# Mutating an antibody Fv against ribosomal protein bS6

The target is small ribosomal subunit protein bS6 from Clostridia: MRQYELVFIVRTDLDEEATDALIEKVRGIAETNGAEIIKLEKWGKRRLAYEIKNSREGLYVIMNFKGDAAVAAELDRVLKITENILRHMIIREDEK

The starting Fv, numbered sequentially along each chain, is: VH: QITLKESGPTLVKPTQTLTLTCTVSGFDISNFGMHWIRQPPGKALEWLGVITDDDEKFYNAAFMSRLTITKDNSKNQVVLTMNNMDPVDTATYYCARSIVFGMTVQYWGQGTLVTVSS VL: DIQMTQSPSSLSASVGDRVTITCKASQDIGNTLAWYQQKPGKAPKLLIYDAATRKTGVPDRFSGSGYGTDFTFTISSLQPEDIATYFCQQDVSAPGTFGQGTKLEIK

The two are predicted to dock like this:
């Protein structure tokens, strides 16, 4: 079990209900795969330093969790194919 | 311990191509944005560019015609290539890791001074 | 490109003094600004990001404030080890431009 931080960027053109549903989906993937969620919070909209997928802003969401490498790998796999997530990065706490 | 160490020539002649290698330990570069930044003697820092965790490259427009950043994930190395060097390119060159999805630098390399002269 | 103008370019102060450095952006950058310390012969070190958030381990005497175009970095009580050059950097739009620096010396 290791501590991880997931940072992901959600499109800003979703309404609040769709945004919250997407965030809960991400939490659910982690929990279903055995992770303990430490913290989950929206940081808010931020301008992107360089254009990503034709977007120049995004909603930043931070999730800290405890899990094994398999949970981190499954989150990475699903987030890569999730249409409304512009980018994600999973950071081991000891690499932070 | 996270460390970034720049290596390569410290003296190049005008018109030559500079190649610098950043060797990283303490984290896997495939998971982070890696930047090059330089500081001419007595002058401001200049952001040169980034190669992202998903291998996208973004360059400062002032340098983009002669600048290439690549990485070798298996060696945990980031490489800067800069063509057609000129004496005004004399600077200390830094490898850097930024905050997530930004340009604010969390970890700097030690830097290497590159002098461009005849 | 967004230009960052620092003032003053150099500054002398005594131990215990309150030191203030300013940084002005050529356009609105919100709060997306960092402050760095660079000691002679060393790489820069991040002190403050998002205008006012101290990086973990940075002493409380270092603070930042501002929003939009006008930003302030403050050392509340100058210590001998604070001799350095201080830089701001915007993190809104590439290229992430830096201020020209403020060289701080102890009288």
């Amino acid at each position: 079990m290791r501590q991880y931080e997931l940072v992901f960027i959600v499109r800003t053109d979703l309404d609040e209900e769709a945004t919250d549903a997407l965030i809960e989906k991400v939490r659910g993937i982690a929990e279903t795969n055995g992770a303990e969620i430490i913290k989950l919070e929206k940081w808010g909209k931020r301008r992107l330093a360089y254009e990503i997928k034709n977007s120049r802003e995004g909603l930043y969401v931070i999730m800290n969790f405890k899990g094994d490498a398999a949970v981190a790998a499954e989150l990475d796999r699903v987030l890569k194919i999730t249409e409304n997530i512009l980018r994600h990065m999973i950071i081991r706490e000891d690499e932070k | 311990q996270i460390t970034l160490k720049e290596s390569g020539p410290t003296l190049v002649k005008p018109t030559q191509t500079l190649t610098l290698t950043c060797t990283v330990s303490g984290f896997d570069i495939s998971n982070f944005g890696m930047h090059w930044i330089r500081q001419p003697p007595g002058k401001a820092l200049e952001w040169l560019g980034v190669i992202t965790d998903d291998d996208e490259k973004f360059y400062n427009a002032a340098f983009m015609s002669r600048l290439t950043i690549t990485k070798d994930n298996s060696k945990n190395q980031v490489v800067l290539t800069m063509n057609n060097m000129d004496p005004v390119d004399t600077a200390t060159y830094y490898c850097a890791r930024s905050i997530v999805f930004g340009m604010t630098v969390q970890y700097w390399g030690q830097g290497t001074l590159v002098t461009v002269s005849s | 490109d967004i230009q960052m103008t620092q003032s003053p370019s150099s500054l002398s102060a005594s131990v215990g003094d309150r030191v203030t450095i300013t940084c002005k952006a050529s356009q609105d950058i919100g709060n997306t600004l960092a402050w760095y310390q660079q000691k002679p012969g060393k790489a820069p070190k991040l002190l403050i990001y998002d205008a006012a958030t101290r990086k973990t381990g940075v002493p409380d005497r270092f603070s930042g404030s501002g929003y939009g175009t006008d930003f302030t970095f403050t050392i509340s009580s100058l210590q001998p080890e604070d001799i350095a050059t201080y830089f701001c950097q915007q993190d809104v739009s590439a290229p992430g431009t830096f201020g020209q620096g403020t060289k701080l010396e102890i009288k």

Nothing here has been measured at the bench; all structures and effects on binding are a model's predictions.

## Heavy N31K and light T32Q

The first candidate combines heavy N31K with light T32Q, for a large predicted gain over the starting design. In CDR-H1, heavy N31 only grazes target M89 and E95. The longer, positive lysine forms a salt bridge with E95, although it also approaches the like charge of target R92.

In CDR-L1, light T32 scarcely reaches target R46, whereas glutamine lies against it and hydrogen-bonds to the backbone of target R47. Elsewhere, heavy F101 gains a backbone hydrogen bond to target Y60, and light D91 a salt bridge with R46. Added reach may help at either mutated site. This candidate becomes the incumbent, the design on which further mutations are made.

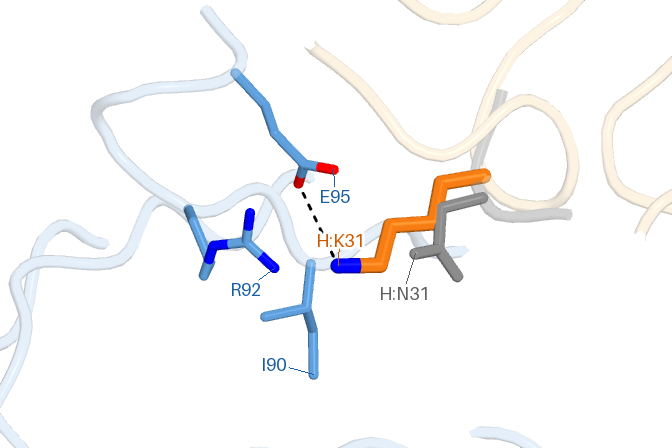
Heavy N31K near target I90, R92 and E95, with the old side chain gray, the new one orange and target residues blue. These views use one predicted model apiece and draw its polar contacts as dashes; only those that persist from model to model count as bonds in the text.

## Heavy M103Y and light A94S

Heavy M103Y with light A94S comes out behind the incumbent in the prediction. Heavy M103, in CDR-H3, rests on target A49. Tyrosine keeps that contact, hydrogen-bonds to the A49 backbone and reaches target Y50. In CDR-L3, light A94 shares a backbone-to-backbone hydrogen bond with A49, but serine makes no stable contact. Both mutations act on the same target loop, so either could disturb its fit despite the tyrosine's added contacts. Neither is kept.

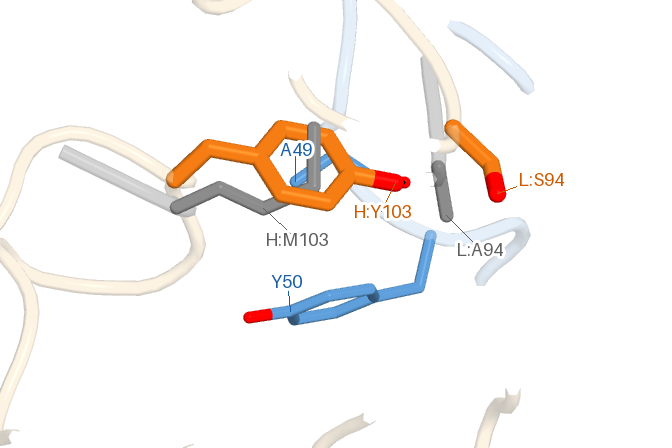
Heavy M103Y and light A94S beside target A49 and Y50.

## Light G30D and light A94V

Pairing light G30D with light A94V is predicted to be advantageous. Light G30, in CDR-L1, has no side chain and hardly meets target R47; aspartate supplies a negative charge and forms a salt bridge with it. Valine at light 94 preserves the backbone hydrogen bond with target A49. Meanwhile, heavy K31 settles against target E95 and hydrogen-bonds to the backbone of target I90. The benefit could come from replacing a flexible glycine, from the charge or from the valine. Both mutations enter the incumbent.

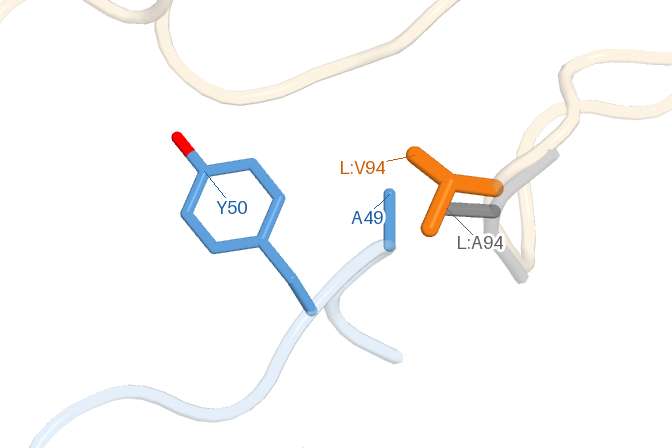
Light A94V with target A49 and Y50.

## Heavy D53Q and light D28W

The candidate carrying heavy D53Q and light D28W underperforms in silico. Heavy D53, in CDR-H2, forms a salt bridge with target R87 and lies against target M89. Neutral glutamine retains only the M89 contact, while heavy E56 takes up a bridge to R87. In CDR-L1, light 28 hydrogen-bonds to target R47 through its own backbone, and tryptophan does so too. The removed negative charges or the added bulk may be responsible, but the contacts do not settle it. The incumbent stays.

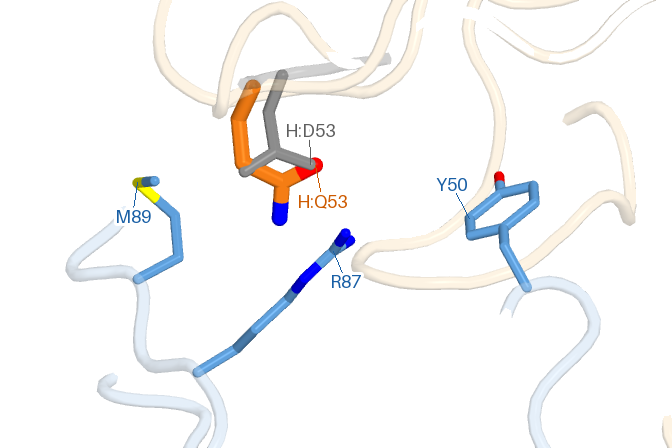
Heavy D53Q among target Y50, R87 and M89.

## Heavy D53S and heavy D54E

Heavy D53S and heavy D54E together are predicted to be tolerated, with little change either way. Both aspartates form salt bridges with target R87 in the incumbent. Serine gives up its bridge and only brushes target M89, and glutamate touches R87 without pairing with its charge. Heavy E56 again forms a bridge instead, which suggests that the acids of CDR-H2 can partly cover for one another. The pair is not carried forward.

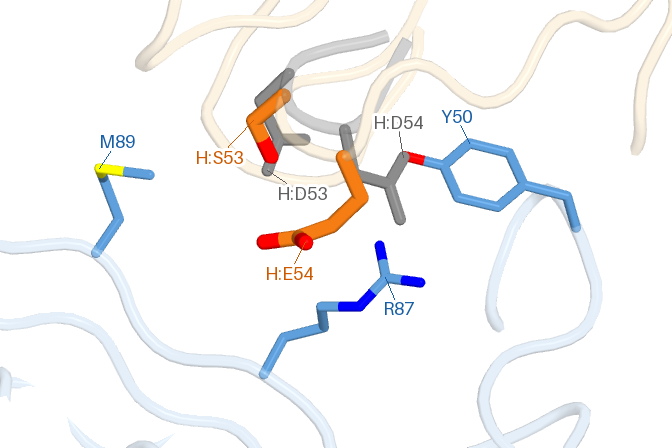
Heavy D53S and D54E with target Y50, R87 and M89.

## Light Q32Y and light V94F

Light Q32Y plus light V94F brings a large predicted loss. In the incumbent, light Q32 fits against target R46 and R47 and bonds to the R47 backbone, while light V94 pairs with the backbone of target A49. With the aromatic replacements, the Fv cannot be placed reliably on the target, so there are no new contacts to interpret. One or both rings may be too bulky for this stretch. Both are discarded.

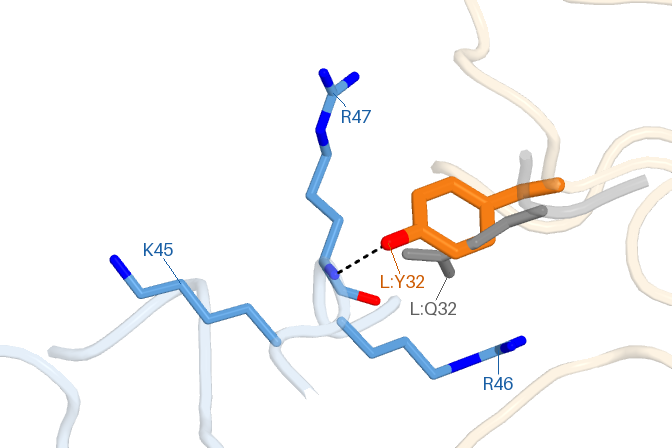
Light Q32Y alongside target K45, R46 and R47.

## Light Q32T and light S93T

With light Q32T and light S93T, the candidate comes out far behind in the prediction. Returning to threonine removes the hydrogen bond to the target R47 backbone and leaves only a faint touch on target R46. Light 93, in CDR-L3, skims target A49 and R56 as either residue. Across the interface, heavy D28 loses its hydrogen bond to target E95, and heavy K31 its packing against E95 and target M89. Losing glutamine is the likelier cause, though it is not tested alone. The incumbent stands.

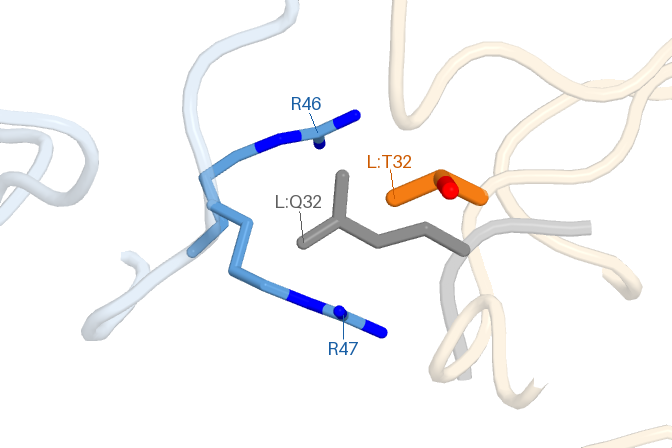
Light Q32T next to target R46 and R47.

## Heavy F101H and light D91A

Heavy F101H combined with light D91A is predicted to be damaging. Heavy F101, in CDR-H3, sits on the target's strands among V7, I9, Y60, R87, H88 and M89. The smaller, more polar histidine leaves this patch and lies against target W43. In CDR-L3, alanine removes light D91's salt bridge with target R46, although light Q32 gains a hydrogen bond to that arginine. Heavy K31 also loses contacts. Vacating the largely hydrophobic patch plausibly explains the loss, and neither mutation is retained.

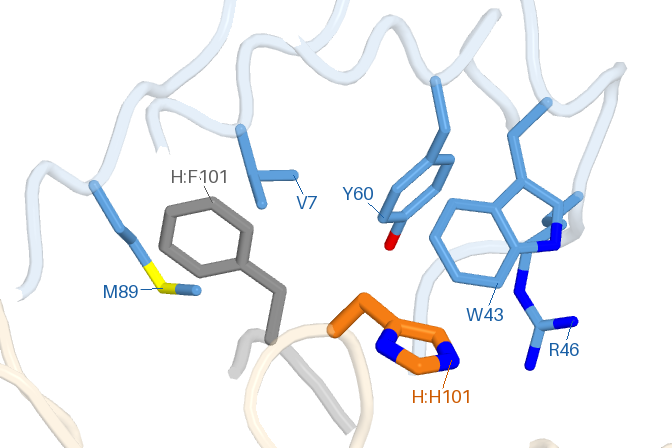
Heavy F101H, with the old binder laid onto the new pose, among target V7, W43, R46, Y60 and M89.

## Heavy D54E and heavy V100I

A candidate with heavy D54E and heavy V100I outperforms the incumbent in silico. This time, with heavy D53 in place, glutamate keeps both the packing and the salt bridge with target R87, and heavy E56 joins in. In CDR-H3, heavy V100 touches target V7, M89 and I91; isoleucine keeps V7 and M89. Heavy K31 loses its packing against target E95. A fuller acidic cluster or a snugger hydrophobic fit could account for the gain. Both mutations pass into the new incumbent.

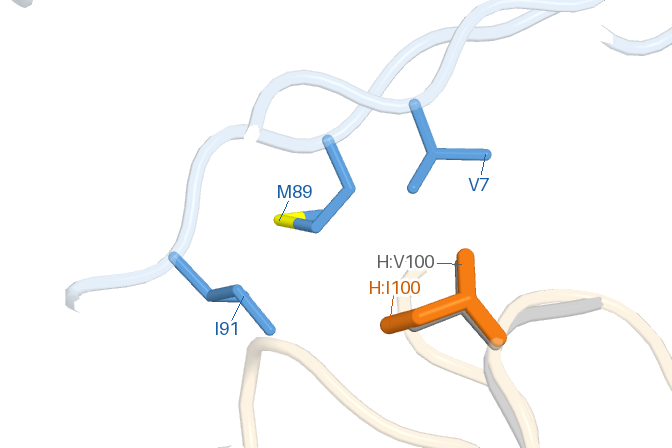
Heavy V100I with target V7, M89 and I91.

## Heavy F58Y and light D30E

Heavy F58Y with light D30E leaves the prediction about level. Either ring at heavy 58, in CDR-H2, rests against target Y50, and the added hydroxyl finds no target partner. Glutamate at light 30 still touches target R47 but loses aspartate's salt bridge, a hint that this bridge is dispensable. The incumbent is unchanged.

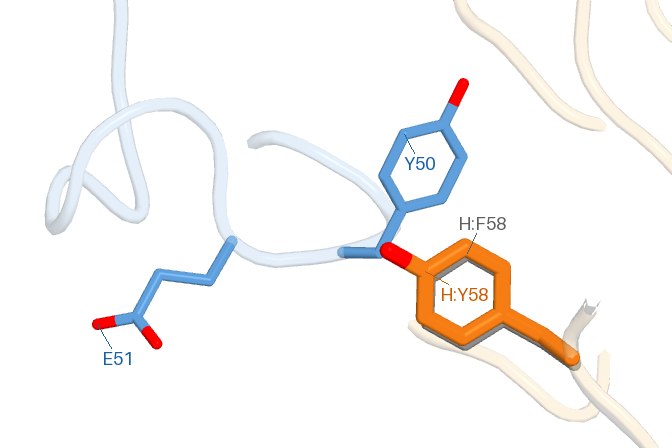
Heavy F58Y beside target Y50 and E51.

## Heavy D28K and light D30P

The combination of heavy D28K and light D30P is predicted to be tolerated. Heavy 28, in CDR-H1, bonds to target E95 through its own backbone, so the bond survives a reversal of charge. Proline at light 30 trades the salt bridge with target R47 for simple packing, and light D28 picks up a bridge to R47, perhaps compensating. Heavy K31 also no longer sits close to target R92. With no net gain, the pair is set aside.

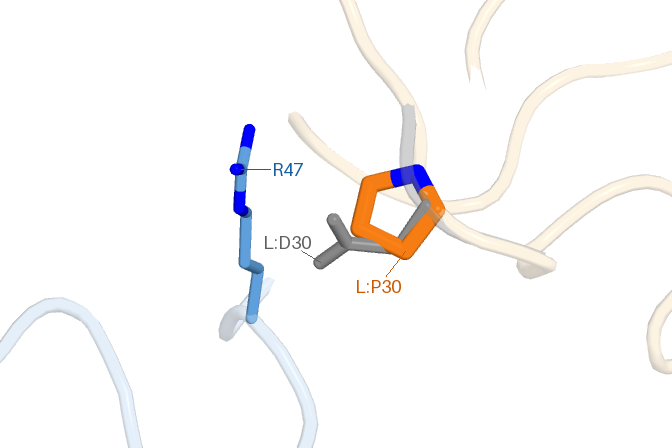
Light D30P next to target R47.

## Heavy E54D and light D50H

Heavy E54D and light D50H produce a predicted loss. Aspartate at heavy 54 still pairs with target R87, but the packing there disappears, as does heavy E56's bridge. In CDR-L2, light D50 has a salt bridge with target R46; histidine replaces it with a hydrogen bond and packing against R46 and target W43. A mostly neutral ring may suit arginine less well than a carboxylate does, though the change around R87 could matter as much. The incumbent remains.

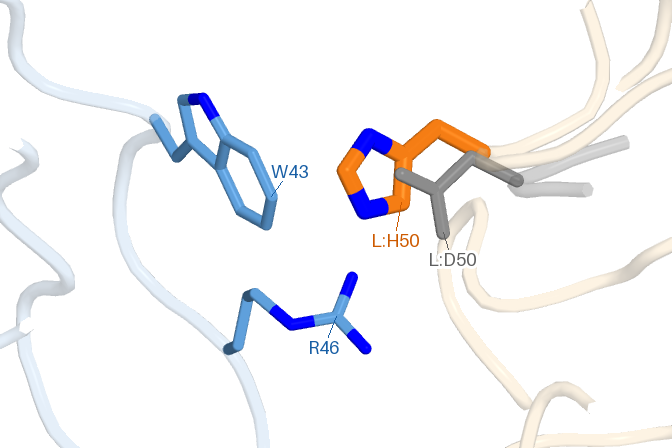
Light D50H with target W43 and R46.

## Heavy K31S and heavy I100T

Introducing heavy K31S and heavy I100T makes little predicted difference. Serine loses lysine's salt bridge with target E95 and most of its packing on target M89 and I91, but also escapes the like charge of target R92. Threonine only skirts target V7, Y60 and M89, where isoleucine sits against V7 and M89. Relief of repulsion may offset something, but the thinner contacts do not readily explain a level result. Neither mutation is adopted.

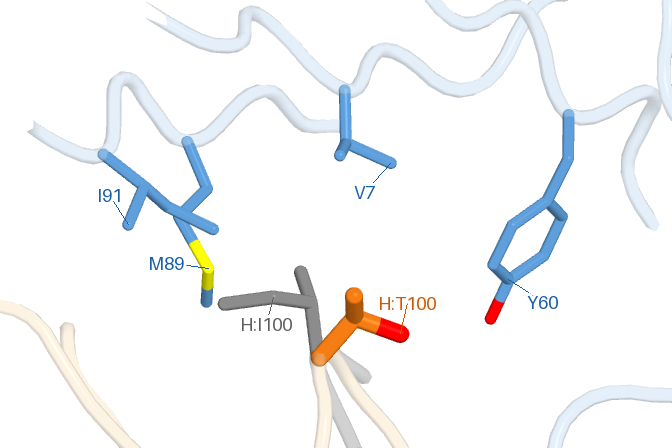
Heavy I100T among target V7, Y60, M89 and I91.

## Light D28G and light D30T

Light D28G with light D30T roughly matches the incumbent in silico. Glycine preserves the backbone hydrogen bond from light 28 to target R47, and threonine leans on R47 in place of the salt bridge. Since both acids can go at once, R47 appears not to need a charged partner in CDR-L1. The incumbent keeps its aspartates.

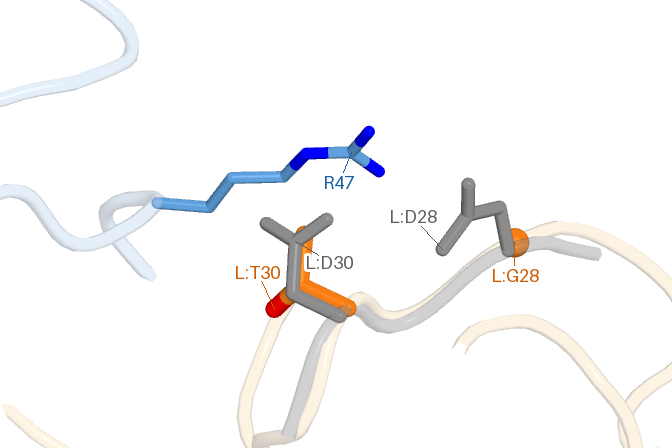
Light D28G and D30T near target R47.

## Light D91G and light S93Y

Neither a predicted gain nor a loss follows from light D91G and light S93Y. Glycine gives up the salt bridge with target R46 and only grazes target A49. Tyrosine, like serine, stays at the margin, brushing target R47 and R56. Light V94 also loses its backbone bond with A49. That bond and the light D91 bridge thus seem expendable in this setting. The mutations are not carried forward.

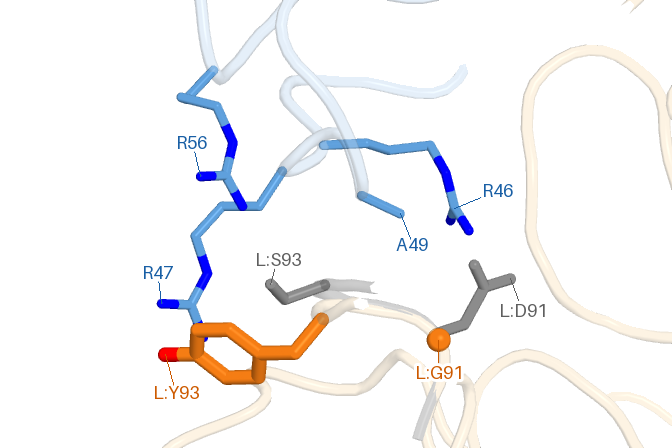
Light S93Y and D91G with target R46, R47, A49 and R56.

## Heavy R97Y and heavy F101Y

Heavy R97Y together with heavy F101Y is predicted to be severely damaging. At heavy 97, in CDR-H3, tyrosine keeps the hydrogen bond to the target E95 backbone but removes a positive charge. At heavy 101, tyrosine retains target I9, R87 and the backbone bond to Y60, yet its packing shifts from V7, Y60, H88 and M89 to target Y50 and I52. Light V94's bond with target A49 is lost too. The hydroxyl may be hard to bury where phenylalanine sits, although heavy R97Y could share the blame. Both are dropped.

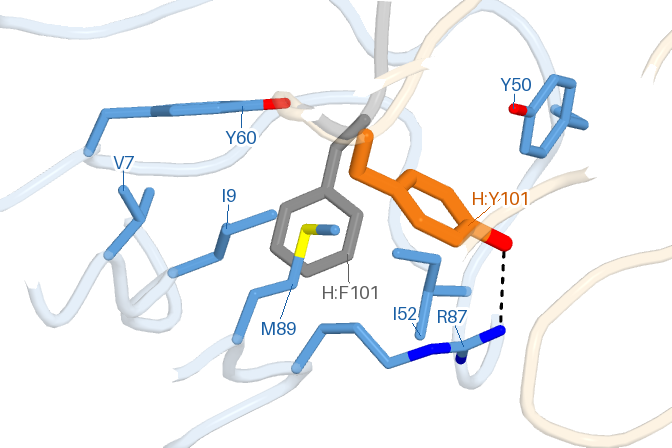
Heavy F101Y among target V7, I9, Y50, I52, Y60, R87 and M89.

## Heavy T52P and light S93I

The pairing of heavy T52P and light S93I comes out behind in the prediction. Heavy 52, in CDR-H2, lies against target Y50 before and after, and light 93 remains at the fringe of target A49 and R56. The contacts do not explain the loss, though proline might strain the loop's backbone. The incumbent holds.

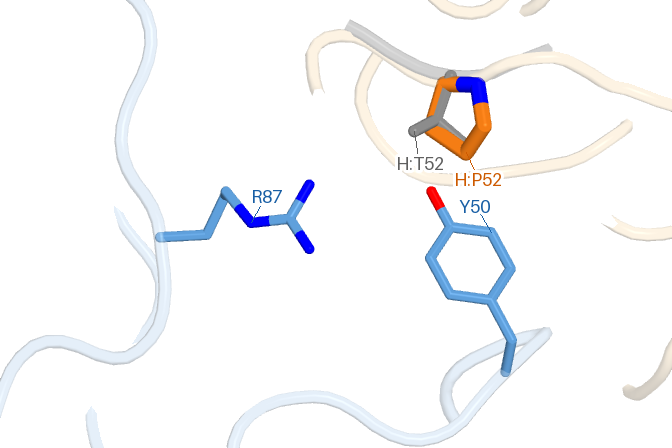
Heavy T52P near target Y50 and R87.

## The final design and what the target favors

The best design carries heavy N31K, D54E and V100I with light G30D, T32Q and A94V. It shows a large predicted gain over the start, and its interface is modelled with confidence.

Its sequence is: VH: QITLKESGPTLVKPTQTLTLTCTVSGFDISKFGMHWIRQPPGKALEWLGVITDEDEKFYNAAFMSRLTITKDNSKNQVVLTMNNMDPVDTATYYCARSIIFGMTVQYWGQGTLVTVSS VL: DIQMTQSPSSLSASVGDRVTITCKASQDIDNQLAWYQQKPGKAPKLLIYDAATRKTGVPDRFSGSGYGTDFTFTISSLQPEDIATYFCQQDVSVPGTFGQGTKLEIK

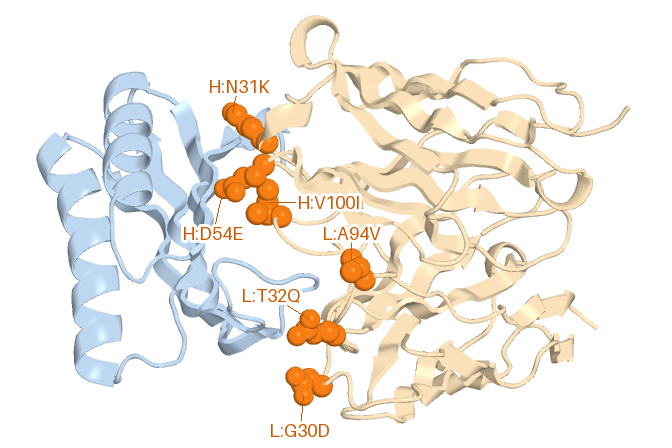
The whole final complex, with the target pale blue, the binder pale orange and side chains that differ from the start as orange spheres.

Because every candidate changes two residues, preferences at single positions are inferences. The predictions most clearly favor phenylalanine at heavy 101, on the patch around target V7, I9, Y60 and M89, and glutamine at light 32, reaching the backbone of target R47. They also favor acids at heavy 53, 54 and 56 around target R87, with some redundancy, and aspartate at light 50 facing target R46.

In supporting roles, the favored design has isoleucine at heavy 100 on target V7 and M89, a compact valine at light 94 and methionine at heavy 103 beside target A49, an aromatic ring at heavy 58 on target Y50, and arginine at heavy 97 near target E95. There appears to be latitude at heavy 28, 31 and 100 and at light 30 and 91, even where a salt bridge is given up.

The predictions argue against histidine or tyrosine at heavy 101, threonine at light 32, and aromatic rings at light 32 and 94 together. They also counsel caution with proline at heavy 52, glutamine at heavy 53, tyrosine at heavy 97 or 103, tryptophan at light 28, histidine at light 50, threonine or isoleucine at light 93 and serine at light 94, each seen only in a losing pair.